Mutating a minibinder against a WXG100 family protein

The target is a WXG100 family type VII secretion target from Streptosporangiaceae.

Target sequence: MVEPMVSNPQYARLKELLDRTGEAVRQIRQAYLPAVHAMHDGKVWTGPTARDWTADLDRRQRRLLQLAQRAITAVEQELQRHPREVTAAEADQIRRRLAGRL

Starting binder sequence: MVEVMIEEESEISIAELLTLLFRLVKEAFERGEKGLEKMRKKAKDPKDRKKLKKLAKKFKKGRKAVEKFEKAFESDDLFPWLLEAAEEEEEEES

Backbone model:
């Protein structure tokens, strides 16, 4: 009657994906932050070309961060659709499915 | 143009969403790198050229980090399964 429950491998894989997506968002911000600060400081570039490029950079940064947040939300929602724990037999079946064997 | 499509596609699979993210990040970083090189050619002050080169290096580093994640994701067993997840919501069947 009582079956031992183990971690669901699919839940674990989705959690790892979520963590990696969050790391990517942080890396996007770290690449952009020094450039944004330098351009808004105004001492590296001046004039219409610099303003146009800075505006384009700002727009792309906002769009990337918005899309990245949407990806995080989607992974979180999918994660919530899976039980955190399953029986050992279920876990074995899930591992075989994820491996693409059998 | 592509920017507007994001708001309309609430049913994009996770795999499609991440694939789009990877593509747009690479395009944005490559465009920033090219723009910085153009500005470097116009800059007369060596200090400005050096700053622009440092910024381009940060963009390249960020692009490479995203490319590394992209490779890991696209070879992951989870990828094909995530492509299929969104189609399951409305089944009525024959």
């Amino acid at each position: 009657m009582v079956e031992p429950m183990v971690s669901n491998p699919q839940y674990a894989r989705l959690k790892e994906l979520l963590d990696r997506t969050g790391e990517a968002v942080r890396q996007i911000r770290q690449a952009y932050l020094p450039a944004v600060h330098a351009m808004h400081d105004g001492k590296v570039w001046t004039g219409p070309t610099a303003r146009d490029w800075t505006a384009d950079l700002d727009r792309r940064q906002r769009r990337l961060l918005q899309l990245a947040q949407r990806a995080i939300t989607a992974v979180e929602q999918e994660l919530q659709r899976h039980p955190r724990e399953v029986t050992a037999a279920e876990a074995d079946q899930i591992r075989r499915r994820l491996a693409g064997r059998l | 143009m592509v920017e507007v499509m994001i708001e309309e596609e609430s049913e994009i699979s996770i795999a499609e969403l991440l694939t789009l993210l990877f593509r747009l990040v690479k395009e944005a970083f490559e465009r920033g790198e090219k723009g910085l090189e153009k500005m470097r050619k116009k800059a007369k002050d060596p200090k400005d050229r050096k700053k622009l080169k440092k910024l381009a290096k940060k963009f390249k580093k960020g692009r490479k980090a995203v490319e590394k994640f992209e490779k890991a994701f696209e070879s992951d067993d989870l990828f094909p399964w995530l492509l299929e997840a969104a189609e399951e919501e409305e089944e009525e069947e024959s």

All structures and binding effects described here are computed, not measured.

1. L17R changes a leucine in binder helix 1 that rests against target L67, R70 and A71. The mutant ranks lower than the parent sequence, the best design so far, and is dropped. The pose shifts, and arginine only grazes target L67 and A74. A positive charge probably suits neither this nonpolar patch nor nearby R70.

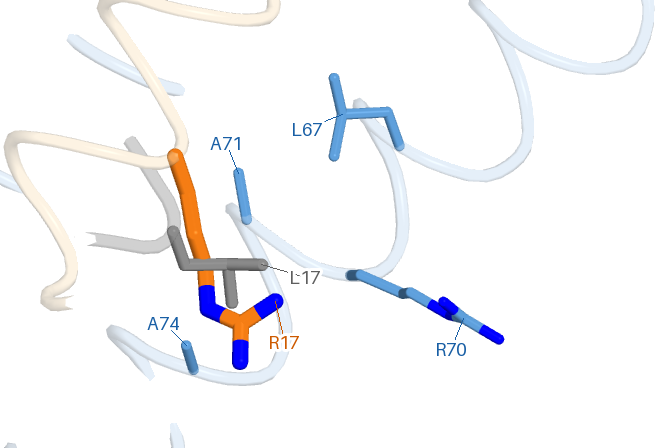
L17R with target L67, R70, A71 and A74, showing the old side chain in gray, the new in orange and target residues in blue. Dashes in these pictures mark polar contacts in a single prediction; a bond that most other predictions lack is treated as absent in the text.

2. F59W enlarges a ring in binder helix 2 that contacts target Y32, A35 and L57. It ranks about level with the parent sequence, which stays. Tryptophan keeps the same partners, suggesting that either aromatic ring serves here.

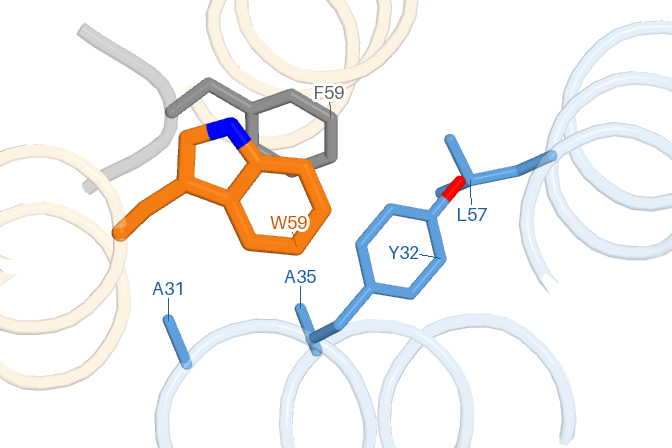
F59W with target A31, Y32, A35 and L57.

3. L17W puts a bulky ring in place of the binder leucine touching target L67, R70 and A71. The result is a far poorer predicted binder. Tryptophan retains L67 and R70 but loses A71, and binder A28 leaves target R60. Hydrophobicity alone seems insufficient, and the ring may be too large.

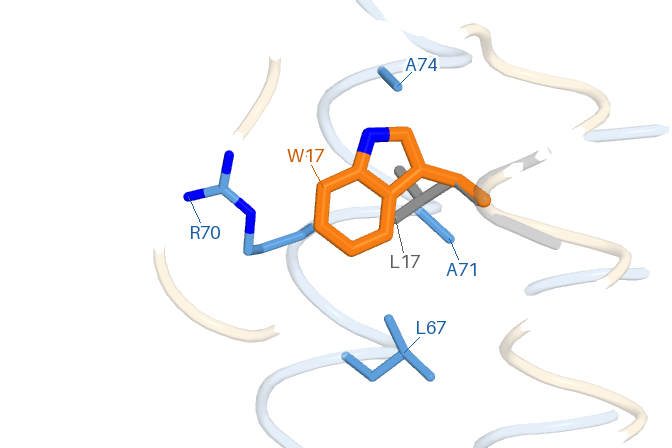
L17W beside target L67, R70, A71 and A74.

4. F29Q replaces a ring in binder helix 1 that lies against target A31 and Y32. The mutation is expected to reduce affinity. Glutamine keeps only Y32, and its polar amide likely covers this hydrophobic surface less well.

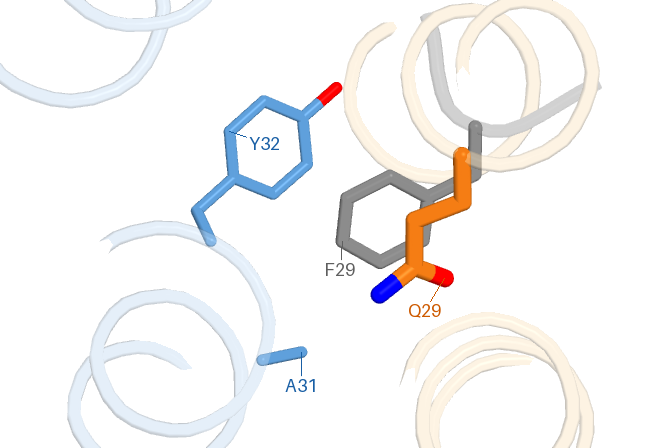
F29Q with target A31 and Y32.

5. L17D introduces an acid where the binder leucine meets target L67, R70 and A71. This design ranks lower. Aspartate holds only L67, and in the shifted pose binder I14 loses target A74 and V75. With both charges and a large ring disfavored, the site appears to prefer a medium aliphatic side chain.

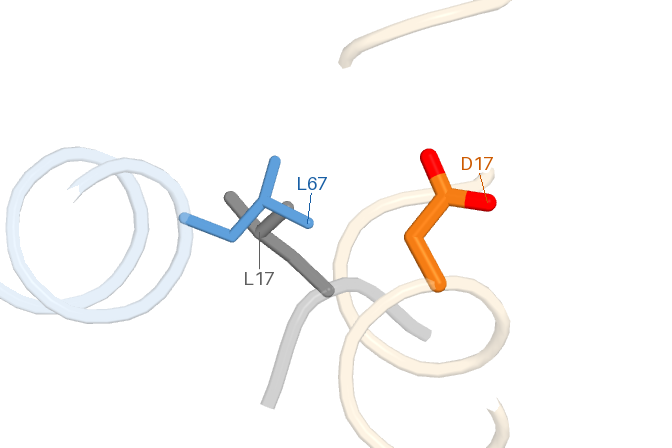
L17D near target L67, with the old binder laid onto the new pose.

6. F69Q swaps out a ring in binder helix 2 that spans target L17, R20, T21 and A24. The ranking is essentially unchanged, and the parent sequence stays. Glutamine keeps just A24, but new contacts elsewhere, including binder L55 with target M39 and binder F73 with target R20, may compensate.

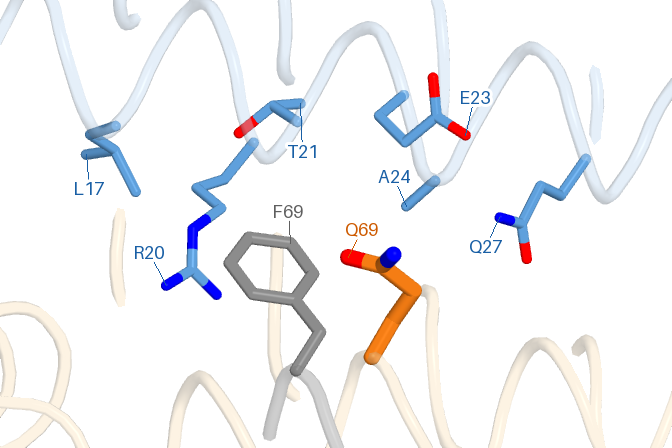
F69Q among target L17, R20, T21, E23, A24 and Q27.

7. K58Y alters a lysine in binder helix 2 that lightly brushes target A31 and P34. It yields a poorer predicted binder. Tyrosine merely skims A31, while binder V66 gains target I28 and binder L78 loses target L14. These contacts do not clearly explain the result.

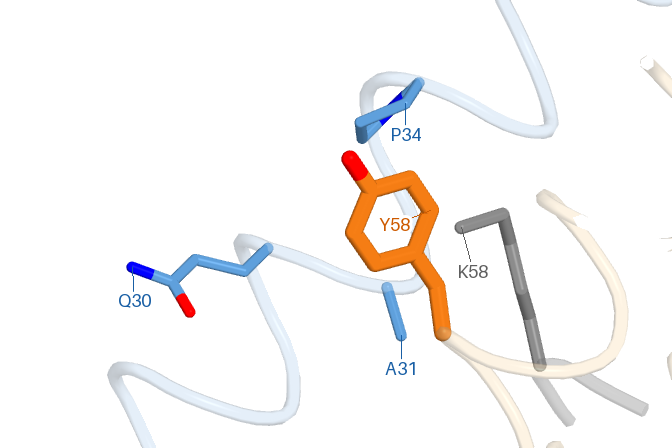
K58Y with target Q30, A31 and P34.

8. I14H replaces an isoleucine in binder helix 1 seated against target A74, V75 and E78. Reduced affinity is expected. Histidine finds no stable contact, the pose moves, and binder L17 loses target R70 and A71. The flat, polar ring probably cannot anchor this end of the helix.

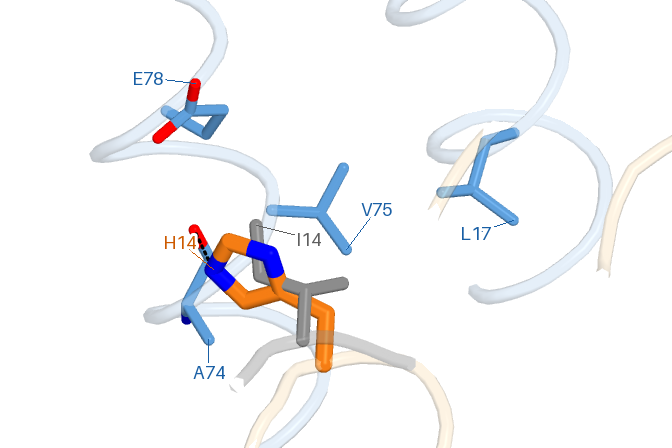
I14H with target L17, A74, V75 and E78.

9. I14M trades the same branched binder residue, on target A74, V75 and E78, for a flexible chain. The mutant ranks far lower. Methionine keeps those partners and adds target L17, but other contacts disappear, including the salt bridge from binder D76 to target R13. Isoleucine's compact shape may matter, though the contacts hardly explain so large a drop.

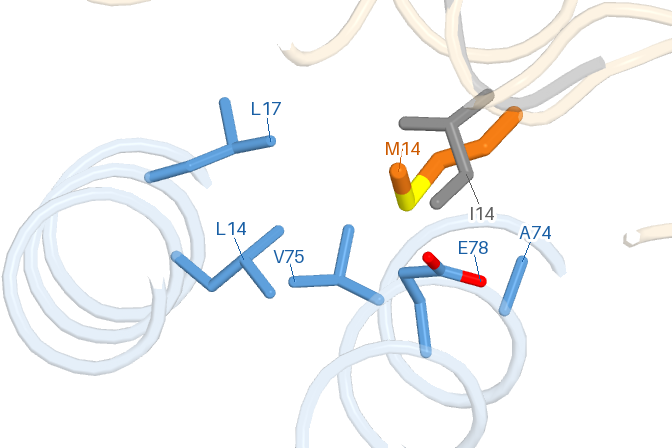
I14M among target L14, L17, A74, V75 and E78.

10. I14W places a large aromatic where the binder isoleucine meets target A74, V75 and E78. This is a poorer predicted binder. Tryptophan retains those neighbors and reaches target L17, while binder L78 loses target L14. As with methionine, extra reach apparently cannot replace isoleucine's fit.

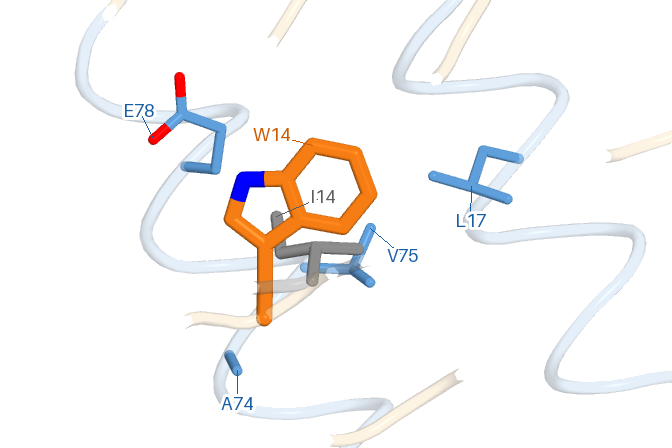
I14W beside target L17, A74, V75 and E78.

11. F73K puts a charge in binder helix 2, where phenylalanine touches target L17. The design ranks far lower. No reliable binding pose emerges, so new contacts cannot be read. The ring may support both this hydrophobic contact and the binder's own fold.

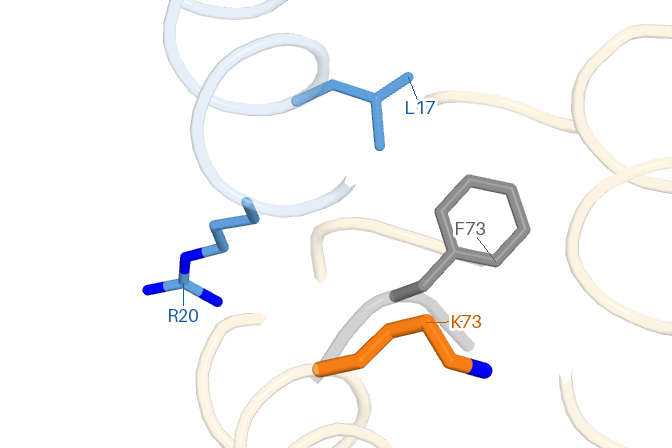
F73K with target L17 and R20.

12. G35S adds a small side chain in binder helix 1, where glycine only just reaches target W53. The mutation is expected to reduce affinity. Serine settles against W53, but binder L20 loses target L67 and binder A28 loses target R60. The local gain may be too small to offset these losses.

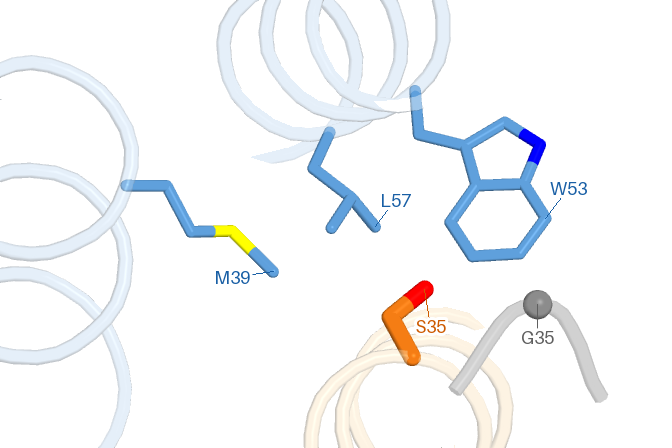
G35S with target M39, W53 and L57.

13. L18A shortens a leucine in binder helix 1 that contacts target L17. A far poorer predicted binder results. Alanine has no lasting contact, the pose shifts, and binder I14 comes away from target A74 and V75. Leucine's bulk likely helps seat this stretch of helix.

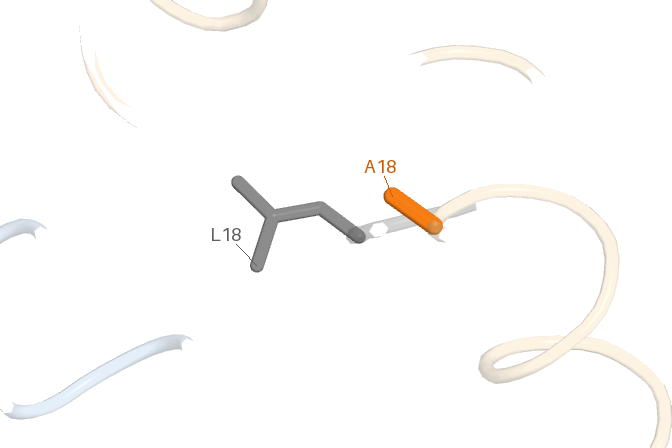
L18A, with the old binder laid onto the new pose.

14. L18Q exchanges that same binder leucine, against target L17, for a polar residue of similar size. It ranks lower than the parent sequence. Glutamine forms a hydrogen bond to target T21, which apparently does not repay the lost hydrophobic contact.

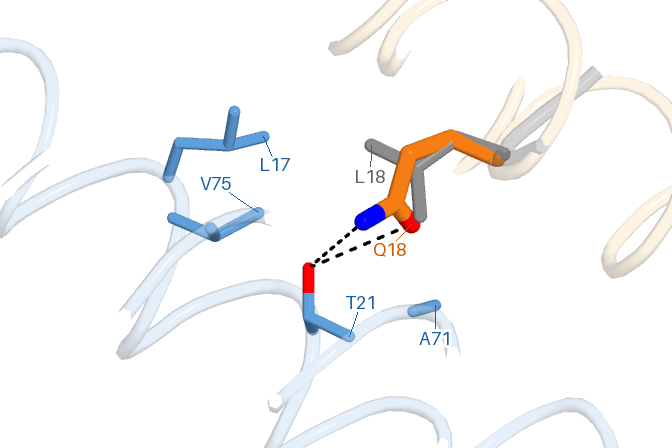
L18Q with target L17, T21, A71 and V75.

15. R31S removes an arginine in binder helix 1 that forms a salt bridge with target D56 and lies against the like-charged target R60. The design ranks higher and becomes the parent sequence. Serine makes only glancing contact with target W53, D56 and R60, so relief of repulsion plausibly outweighs the lost salt bridge. The backbone hydrogen bond from binder I6 to target R70 also goes, as in many earlier rounds, and thus seems dispensable.

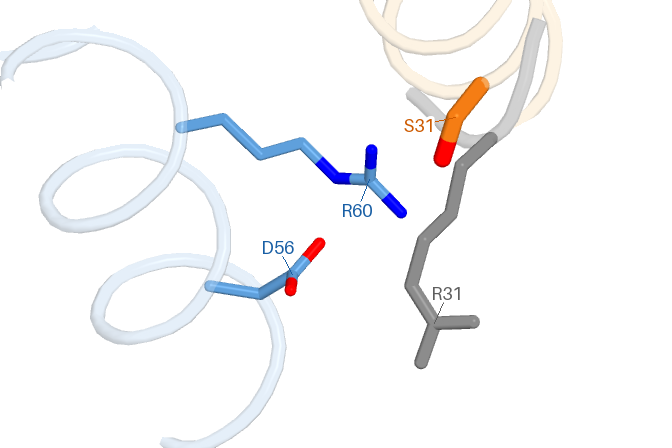
R31S with target D56 and R60.

16. F29S removes the binder ring that now covers target I28, A31 and Y32. It is expected to reduce affinity and is not kept. Serine scarcely reaches Y32. Together with F29Q, this suggests that the patch needs a large nonpolar partner.

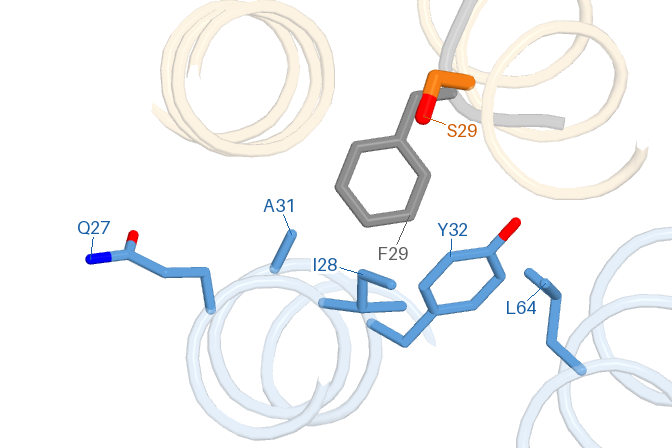
F29S among target Q27, I28, A31, Y32 and L64.

17. G35N gives an amide side chain to the binder glycine at the edge of target W53. This is a better predicted binder, carried forward with R31S as the parent sequence. Asparagine lies against target T49 and W53, binder S31 hydrogen-bonds to target D56, and binder M39 gains target A50, although binder L17, L18 and V25 shed contacts. Reaching farther than serine may help, but G35S was tested with R31 present, so the comparison is imperfect.

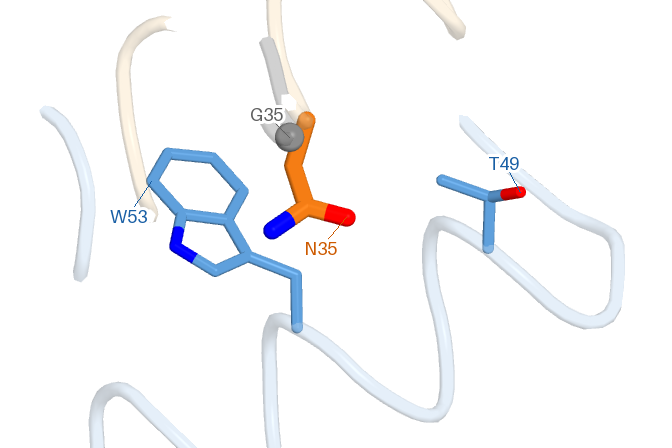
G35N with target T49 and W53.

18. F59N replaces the binder ring now touching target A31, Y32, A35 and W53. The mutant ranks far lower and is dropped. Asparagine makes no consistent contact, and binder L55 loses target A35. Since tryptophan is tolerated here, a large hydrophobic ring is probably what counts.

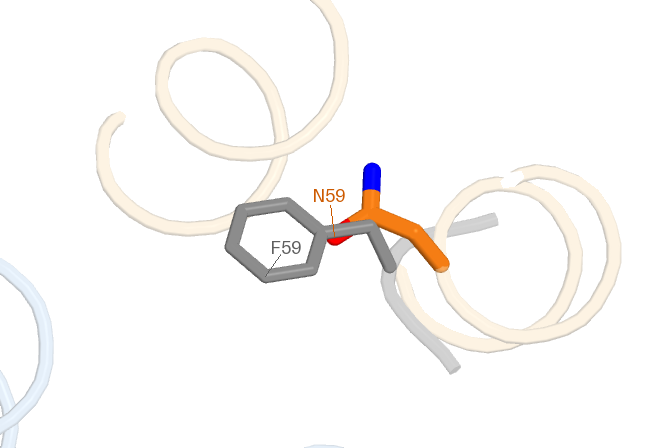
F59N, with the old binder laid onto the new pose.

The best design is R31S+G35N. It ranks far higher than the starting binder, and its interface is predicted with confidence.

Final binder sequence: MVEVMIEEESEISIAELLTLLFRLVKEAFESGEKNLEKMRKKAKDPKDRKKLKKLAKKFKKGRKAVEKFEKAFESDDLFPWLLEAAEEEEEEES

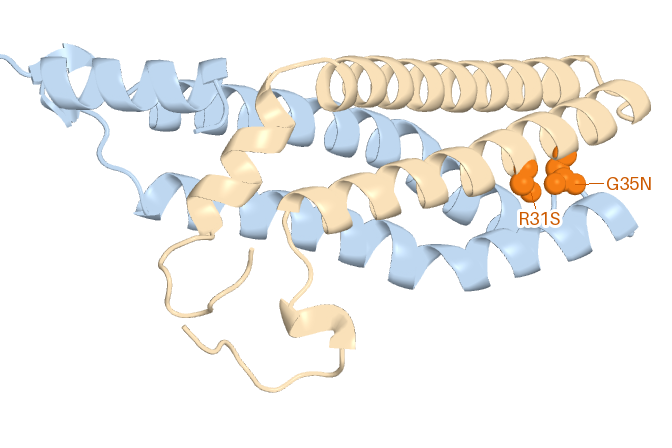
The final complex, with the target in pale blue, the binder in pale orange and the mutated side chains as orange spheres.

Against this target, the predictions favor a closely fitted hydrophobic face. Binder helix 1 does best with isoleucine at 14 against target A74, V75 and E78, leucines at 17 and 18, and phenylalanine at 29 over target I28, A31 and Y32. Binder helix 2 favors an aromatic ring at 59, near target Y32 and A35, and phenylalanine over lysine at 73, while position 69 tolerates glutamine. Binder L18 and F73 have no firm target contact in the final model, so their role may be partly structural.

Near target T49, W53, D56 and R60, the predictions favor neutral polar binder residues: serine at 31 and, alongside it, asparagine at 35. They disfavor arginine at binder 31 beside target R60, tyrosine at binder 58, charged or polar replacements for the hydrophobic anchors, and longer or bulkier side chains at binder 14 and 17, even when these touch more of the target.